User: The target is a bacterial ATPase with chaperone activity, or possibly one domain of it: MDDDNQIHVPPSFMAVYSDTRNRLTGKPAVVRTRYELCEDLAGHLVEHAQTLYHVQAPSEAEILRRIHAGLCSAESGVSVAEATWIVTRLAEMLNWPCPELLPPPPADDPGNPAEAPAPGQER

The starting design is a 71-residue minibinder: SLRRVFKRALRFLKRVIKRLEKKPHGKLARRLLREAKVLKIYLIVITRTTGSKEFRRLSRKPIRRFDREEN

A model of the two together, with the target as the first chain:
């Protein structure tokens, strides 16, 4: 009975949908649906992160920052808070240290993406 | 190219999601909708986080192996 409401959503994800008074900002069923999506996505990203590492991508921290930035793109449909949770969960699954994950700047947008210095022409 | 394949798959998934969202949903349909959304976001992340150099490496390394060899 209670399994549907509590056991499947960890406190770290509940915090994503909590205000400063620790009250949920959405309906519990909606929060669980988002959690299941975010958890499944983190699990898939394990293989992507390992693939990037295998083909001589940058450091573990840079891989995680790249994935976070990709999740933060408007196309993805996840919030920045969800993206941060997903990458933190991903690092936990990989047993990699989780770097600081900063959201993109909201207003000035001064170089948001492209850290383009990658010589291979990303994106 | 592999990047184009992923972008084509992404368009297909967007169509599938649009169809699934238009109908009344049972439990199976809600689960399928979640899985399709997960795959969509996954492909967006792959295409945005894998540079052209890394895509070339993936294309060269044993992509031409047709035998699955039971791994």
């Amino acid at each position: 009975m209670d399994d549907d409401n509590q056991i499947h959503v960890p406190p770290s994800f509940m915090a994503v949908y909590s205000d400063t008074r620790n009250r949920l900002t959405g309906k519990p069923a909606v929060v669980r649906t988002r959690y299941e999506l975010c958890e499944d996505l983190a699990g898939h990203l394990v293989e992507h992160a390992q693939t990037l590492y295998h083909v001589q991508a940058p450091s573990e921290a840079e891989i995680l920052r790249r994935i976070h930035a990709g999740l933060c793109s408007a196309e993805s449909g996840v919030s920045v808070a969800e993206a941060t949770w997903i990458v933190t969960r991903l690092a936990e699954m990989l047993n990699w240290p989780c770097p600081e994950l900063l959201p993109p700047p909201p207003a000035d947008d001064p170089g948001n993406p492209a850290e383009a210095p990658a010589p291979g022409q990303e994106r | 190219s592999l990047r184009r394949v992923f972008k084509r798959a992404l368009r297909f998934l967007k169509r599938v999601i649009k169809r699934l969202e238009k109908k009344p949903h049972g439990k199976l349909a809600r689960r399928l909708l979640r899985e399709a959304k997960v795959l969509k976001i996954y492909l967006i992340v792959i295409t945005r986080t894998t540079g052209s150099k890394e895509f070339r490496r993936l294309s060269r390394k044993p992509i031409r192996r047709f035998d699955r060899e039971e791994n």

Where do they meet?

Reply: Mainly along the binder's second helix. Its Val38, Ile41 and Val45 cover a hydrophobic patch that includes target Leu37, Leu41, Leu45 and Leu71. At either end, binder Arg34 pairs with target Glu36 and Asp40, and binder Arg48 with target Glu75. All structures and binding effects here are computed, with no experimental test.

User: What happens with aspartate in place of Arg3 and leucine in place of Val45 in the binder?

Reply: The mutant underperforms the starting design in silico. Position 3 lies outside the interface. The longer side chain at 45 trades target Ile67 for Gly70 and the binder shifts, suggesting that leucine fits less easily.

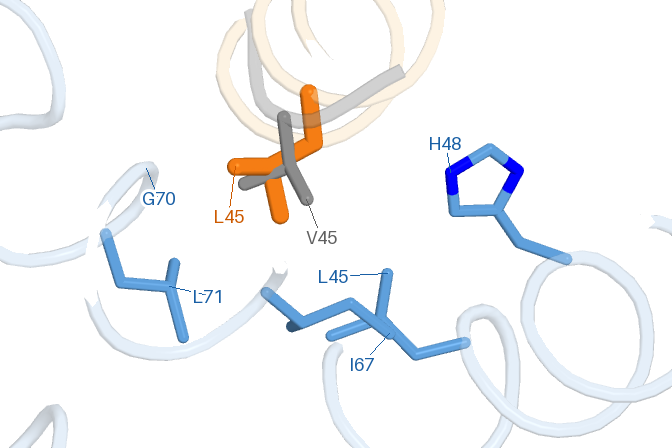
Leucine (orange) in place of Val45 (gray), with target Leu45, Ile67, Gly70 and Leu71 (blue). Dashes in these pictures mark polar contacts in a single prediction; only those that persist from model to model count as bonds in the text.

User: And arginine in place of Phe12, lysine in place of Arg48 and lysine in place of Arg60?

Reply: Predicted binding is stronger, so this becomes the incumbent, the design that carries forward. Positions 12 and 60 make no steady contact, while Lys48 keeps the salt bridge to target Glu75. The binder shifts, bringing its Glu54 against target Thr51 and its Leu58 against target Glu47 and His48. No single replacement can be credited.

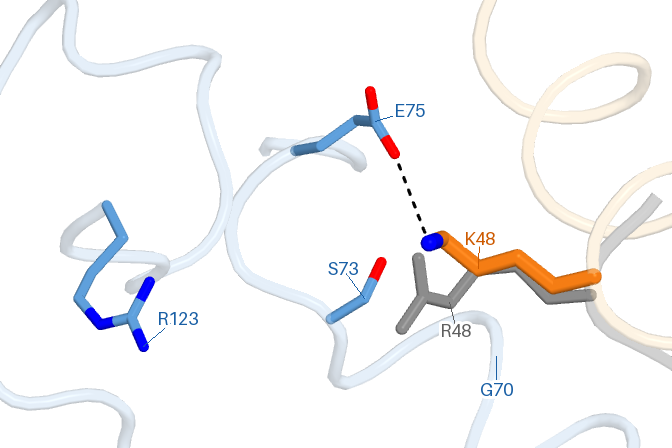
Lysine in place of Arg48, with target Gly70, Ser73 and Glu75.

User: What about valine in place of Lys27 and histidine in place of Thr50?

Reply: The calculation strongly disfavors the pair. Position 27 is off the interface. Loop residue Thr50 rests on target Leu52, whereas histidine only grazes that area, perhaps because its ring is too bulky there.

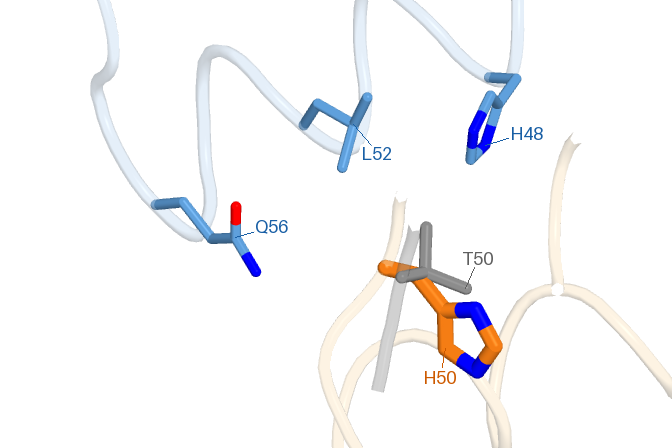
Histidine in place of Thr50, with target His48, Leu52 and Gln56.

User: Valine in place of Ile41, lysine in place of Tyr42 and glutamine in place of Arg57?

Reply: These are predicted to weaken binding. Valine keeps target Leu41 and Ser76, lysine keeps target His44 but loses Leu45, and glutamine, in the third helix, meets target Val55. The smaller valine may bury less hydrophobic surface, though a shifted pose obscures the cause.

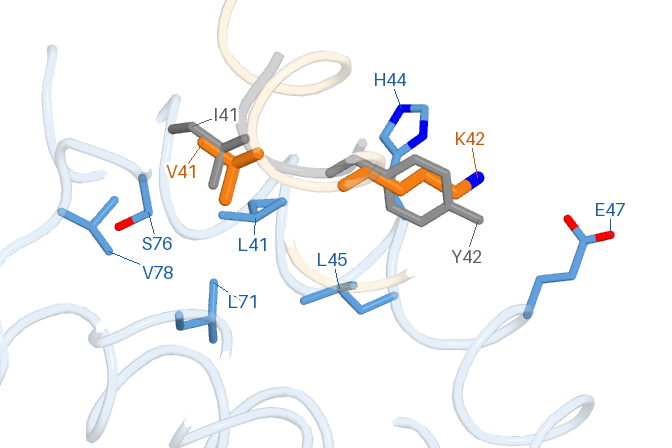
Valine in place of Ile41 and lysine in place of Tyr42, with target Leu41, His44, Leu45 and Ser76.

User: How about valine in place of Lys27, phenylalanine in place of Ile41 and asparagine in place of Lys61?

Reply: Predicted binding is much weaker. Phenylalanine adds target Leu37 and Gly77 to isoleucine's partners, but the binder moves and its Arg34 leaves target Leu37. The ring may be too large to sit well. Position 61, in the fourth helix, also loses a faint contact with target Glu47.

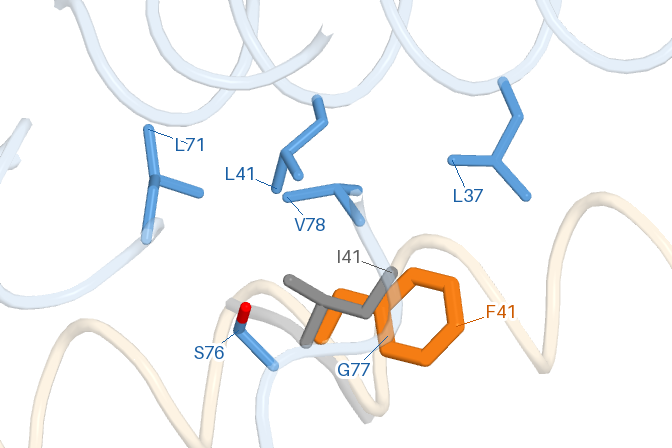
Phenylalanine in place of Ile41, with target Leu37, Leu41, Ser76 and Gly77.

User: Glutamine in place of Arg34, aspartate in place of Glu54 and tyrosine in place of Leu58?

Reply: This mutant underperforms the incumbent in silico. Neutral glutamine gives up the salt bridges to target Glu36 and Asp40, a plausible cost. Aspartate gains a hydrogen bond to target Gln56, while tyrosine retains only target Thr51.

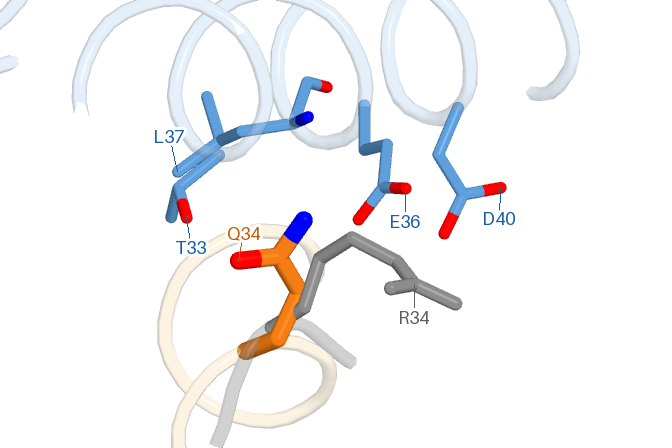
Glutamine in place of Arg34, with target Glu36, Leu37 and Asp40.

User: What do arginine in place of Ile46 and valine in place of Glu54 do?

Reply: They are predicted to weaken binding. Arginine still lies against target His48, but puts a charge where a nonpolar group sits in the incumbent, which may be costly. Valine exchanges target Thr51 and Val55 for Gln56.

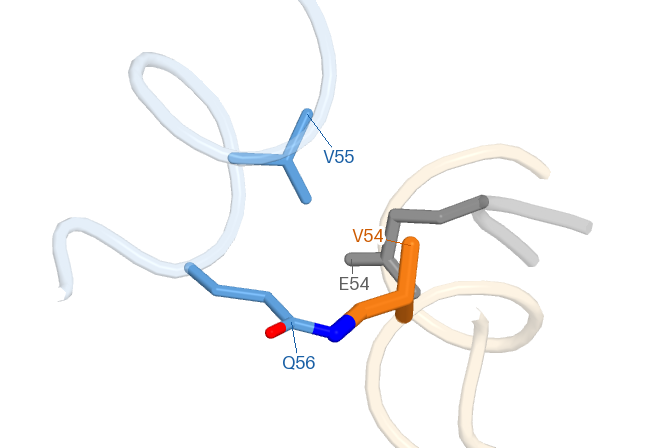
Valine in place of Glu54, with target Val55 and Gln56 and the old binder overlaid on the new pose.

User: Threonine in place of Val38, methionine in place of Glu54 and valine in place of Lys61?

Reply: The mutant is heavily disfavored by the calculation. Threonine resembles valine in shape yet loses target Leu37 and His44, so its hydroxyl may suit this largely nonpolar spot poorly. Methionine spreads over target Leu52, Val55 and Gln56, and position 61 no longer brushes target Glu47.

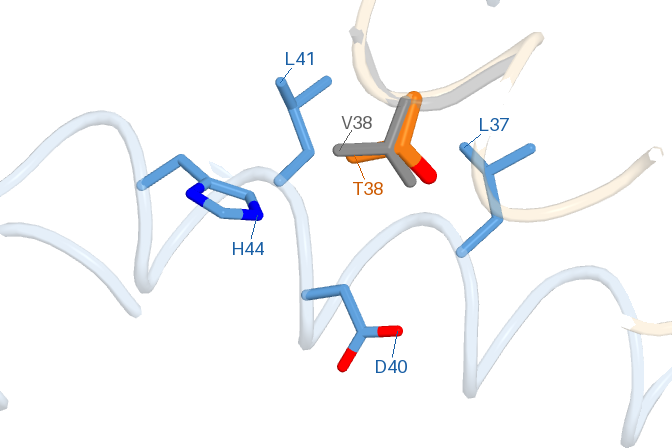
Threonine in place of Val38, with target Leu37, Asp40, Leu41 and His44.

User: And lysine in place of Arg11, lysine in place of Leu28 and glutamate in place of Leu58?

Reply: Predicted binding is weaker. Neither lysine engages the target. The loop glutamate hydrogen-bonds to target His48 but loses leucine's contact with target Glu47, and an extra negative charge may be unwelcome near that acid.

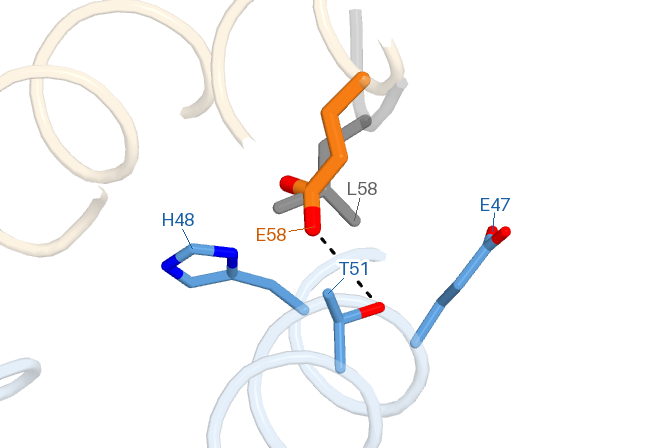
Glutamate in place of Leu58, with target Glu47, His48 and Thr51.

User: Alanine in place of Tyr42, glutamine in place of Leu58 and asparagine in place of Lys61?

Reply: In silico, this underperforms by a wide margin. Alanine scarcely reaches target His44 and Leu45, positions 58 and 61 disengage, and binder Glu54 leaves target Thr51 and Val55 as the pose changes. The combined loss along this flank may matter more than any one side chain.

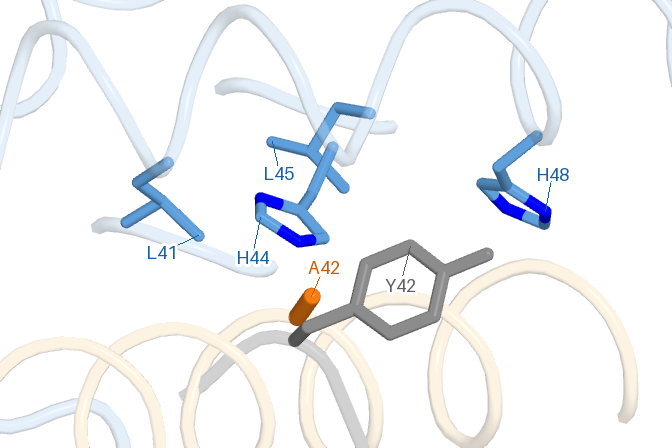
Alanine in place of Tyr42, with target Leu41, His44, Leu45 and His48.

User: What about arginine in place of Ile41 and lysine in place of Ile44?

Reply: The pair is predicted to weaken binding greatly. Both hydrogen-bond to the target backbone, arginine at Ser76 and lysine at Glu75. However, arginine brings a charge onto target Leu37 and Leu41, close to the target's own Arg34. Repulsion and the cost of shedding water probably outweigh the new bonds.

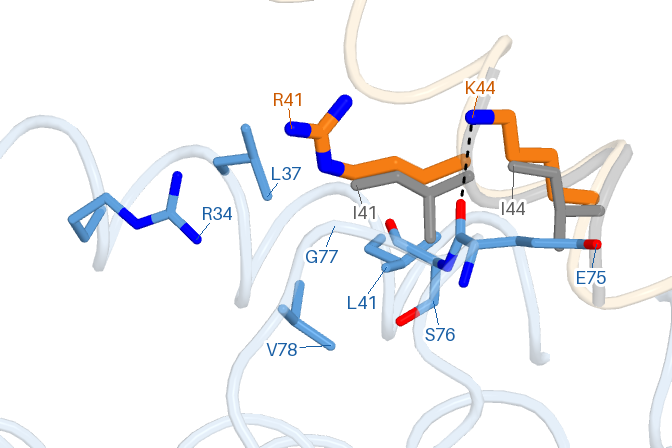
Arginine in place of Ile41 and lysine in place of Ile44, with target Arg34, Leu41, Glu75 and Ser76.

User: Asparagine in place of Lys27, tryptophan in place of Val38 and arginine in place of Lys61?

Reply: Predicted binding is far weaker. Asparagine has no steady partner, and arginine only skims target Thr51. Despite its size, tryptophan loses target Leu37, and binder Lys37 ends up near the like-charged target Arg34. Taken with the threonine mutant, this suggests position 38 should be both small and nonpolar.

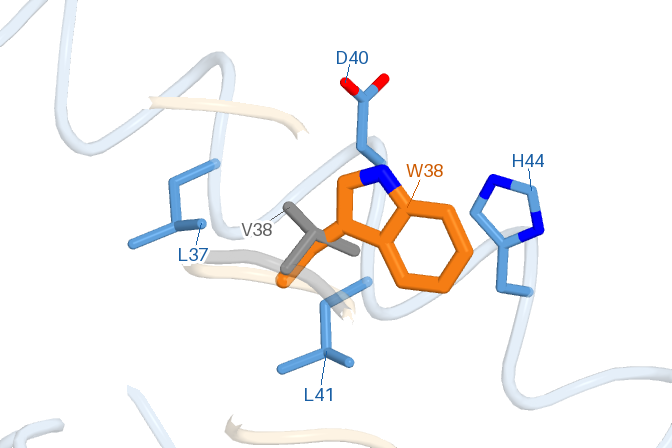
Tryptophan in place of Val38, with target Leu37, Asp40, Leu41 and His44.

User: Asparagine in place of Val38, alanine in place of Val45 and tryptophan in place of Ile46?

Reply: The calculation disfavors this sharply. No reliable pose emerges, so the new contacts are unknown. The original residues cover target Leu41, Leu71 and His48, among others, and changing all three plausibly disrupts the helix's binding face.

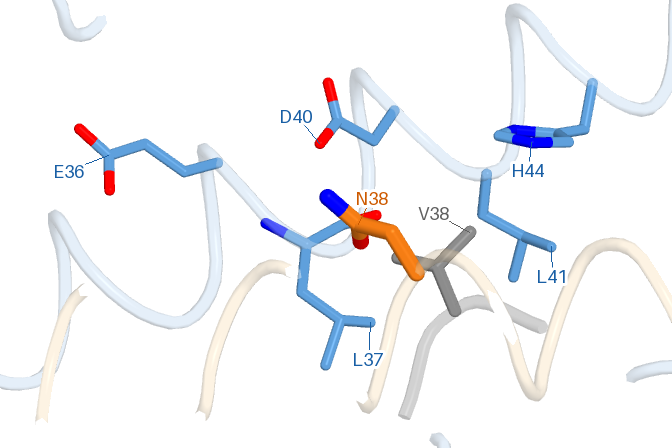
Asparagine in place of Val38, overlaid on the incumbent's pose, with target Leu37, Asp40, Leu41 and His44.

User: How about proline in place of Arg34, methionine in place of Lys48 and serine in place of Lys61?

Reply: The mutant greatly underperforms in silico. Proline loses the salt bridges to target Glu36 and Asp40 and may distort the helix. Methionine touches target Gly70 and Ser73 but cannot pair with Glu75, so both ends of the patch lose their charge pairing.

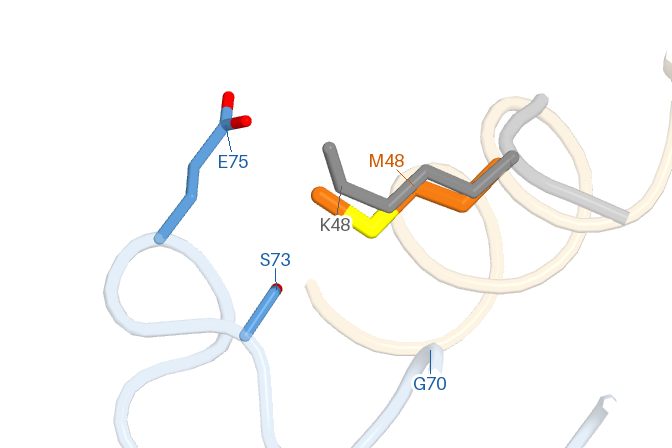
Methionine in place of Lys48, with target Gly70, Ser73 and Glu75.

User: Arginine in place of Lys37, glutamate in place of Asp67 and phenylalanine in place of Glu70?

Reply: This set is favored by the calculation and becomes the incumbent. Its direct contacts do not explain why: arginine only grazes target Leu37, and the other two, in the fourth helix, have no steady partners. Elsewhere, binder Lys14 gains a salt bridge to target Glu75, and binder Tyr42 meets target His48 and hydrogen-bonds to the His44 backbone. These may offset contacts lost by binder Glu54 and Leu58.

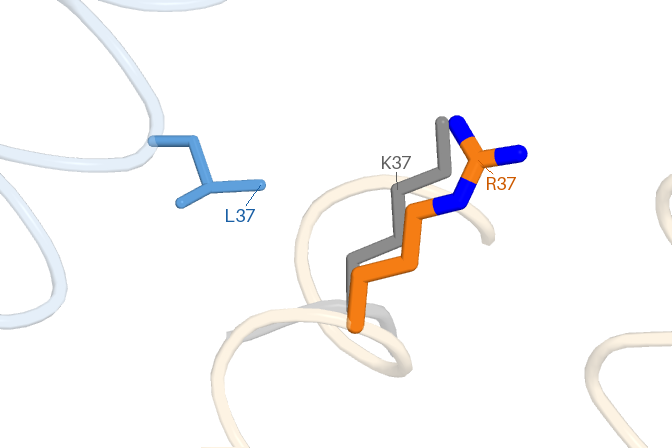
Arginine in place of Lys37, with target Leu37.

User: And glutamate in place of Tyr42 with isoleucine in place of Thr47?

Reply: The mutant outperforms the incumbent in silico, and both replacements are kept. Glutamate gives up tyrosine's hydrogen bond and only brushes target Leu41, His44 and Leu45. Isoleucine, on the same helix, makes no steady contact. The gain is unexplained by contacts, but an aromatic ring at 42 appears dispensable here.

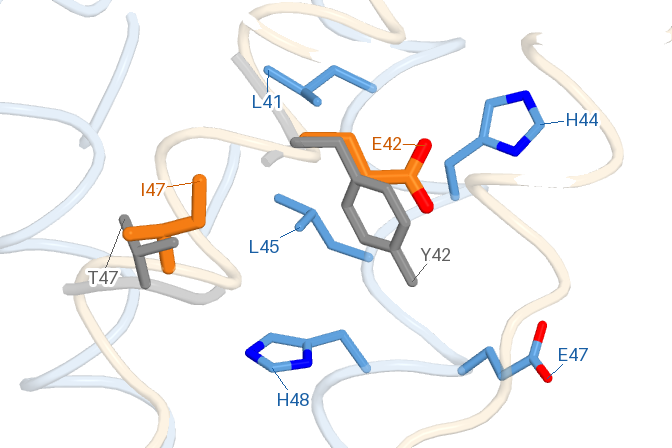
Glutamate in place of Tyr42 and isoleucine in place of Thr47, with target Leu41, His44, Leu45 and His48.

User: Lysine in place of Arg30 and lysine in place of Arg31?

Reply: Predicted binding is essentially unchanged, so the incumbent stays. Both second-helix positions keep their charge, and neither engages the target before or after.

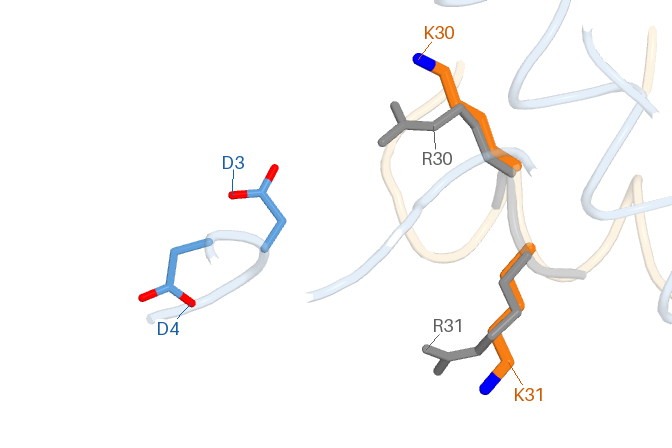
Lysines in place of Arg30 and Arg31, with target Asp3 and Asp4.

User: Which design is best overall, and what does this target want?

Reply: The best carries Arg12, Arg37, Glu42, Ile47, Lys48, Lys60, Glu67 and Phe70. Its modeled interface is confident, and its predicted binding is far stronger than the starting design's.

Its sequence is: SLRRVFKRALRRLKRVIKRLEKKPHGKLARRLLREARVLKIELIVIIKTTGSKEFRRLSKKPIRRFEREFN

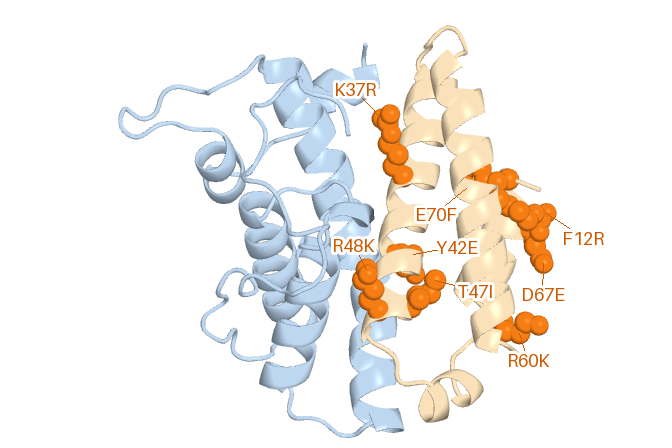
The final complex, with the target pale blue, the binder pale orange and side chains that differ from the start as orange spheres.

The predictions favor a helix with a compact hydrophobic face: Val38 against target Leu37 and Leu41, Ile41 against target Leu41 and Ser76, Val45 against target Leu45, Ile67 and Leu71, and Ile46 against target His48, to which binder Thr49 also hydrogen-bonds.

Around that face, they favor basic side chains opposite the target's acids: binder Arg34 with target Glu36 and Asp40, binder Lys61 with target Glu47, and binder Lys14 with target Glu75. Binder Lys48 ends up resting on target Ser73 without its earlier salt bridge.

Because the replacements come in groups, lessons about single positions are inferences. Still, the calculation disfavors mutants with bulky or polar residues at binder positions 38 and 41, histidine at 50, or no positive charge at 34. Extra contacts or hydrogen bonds do not appear to compensate for disturbing the hydrophobic face.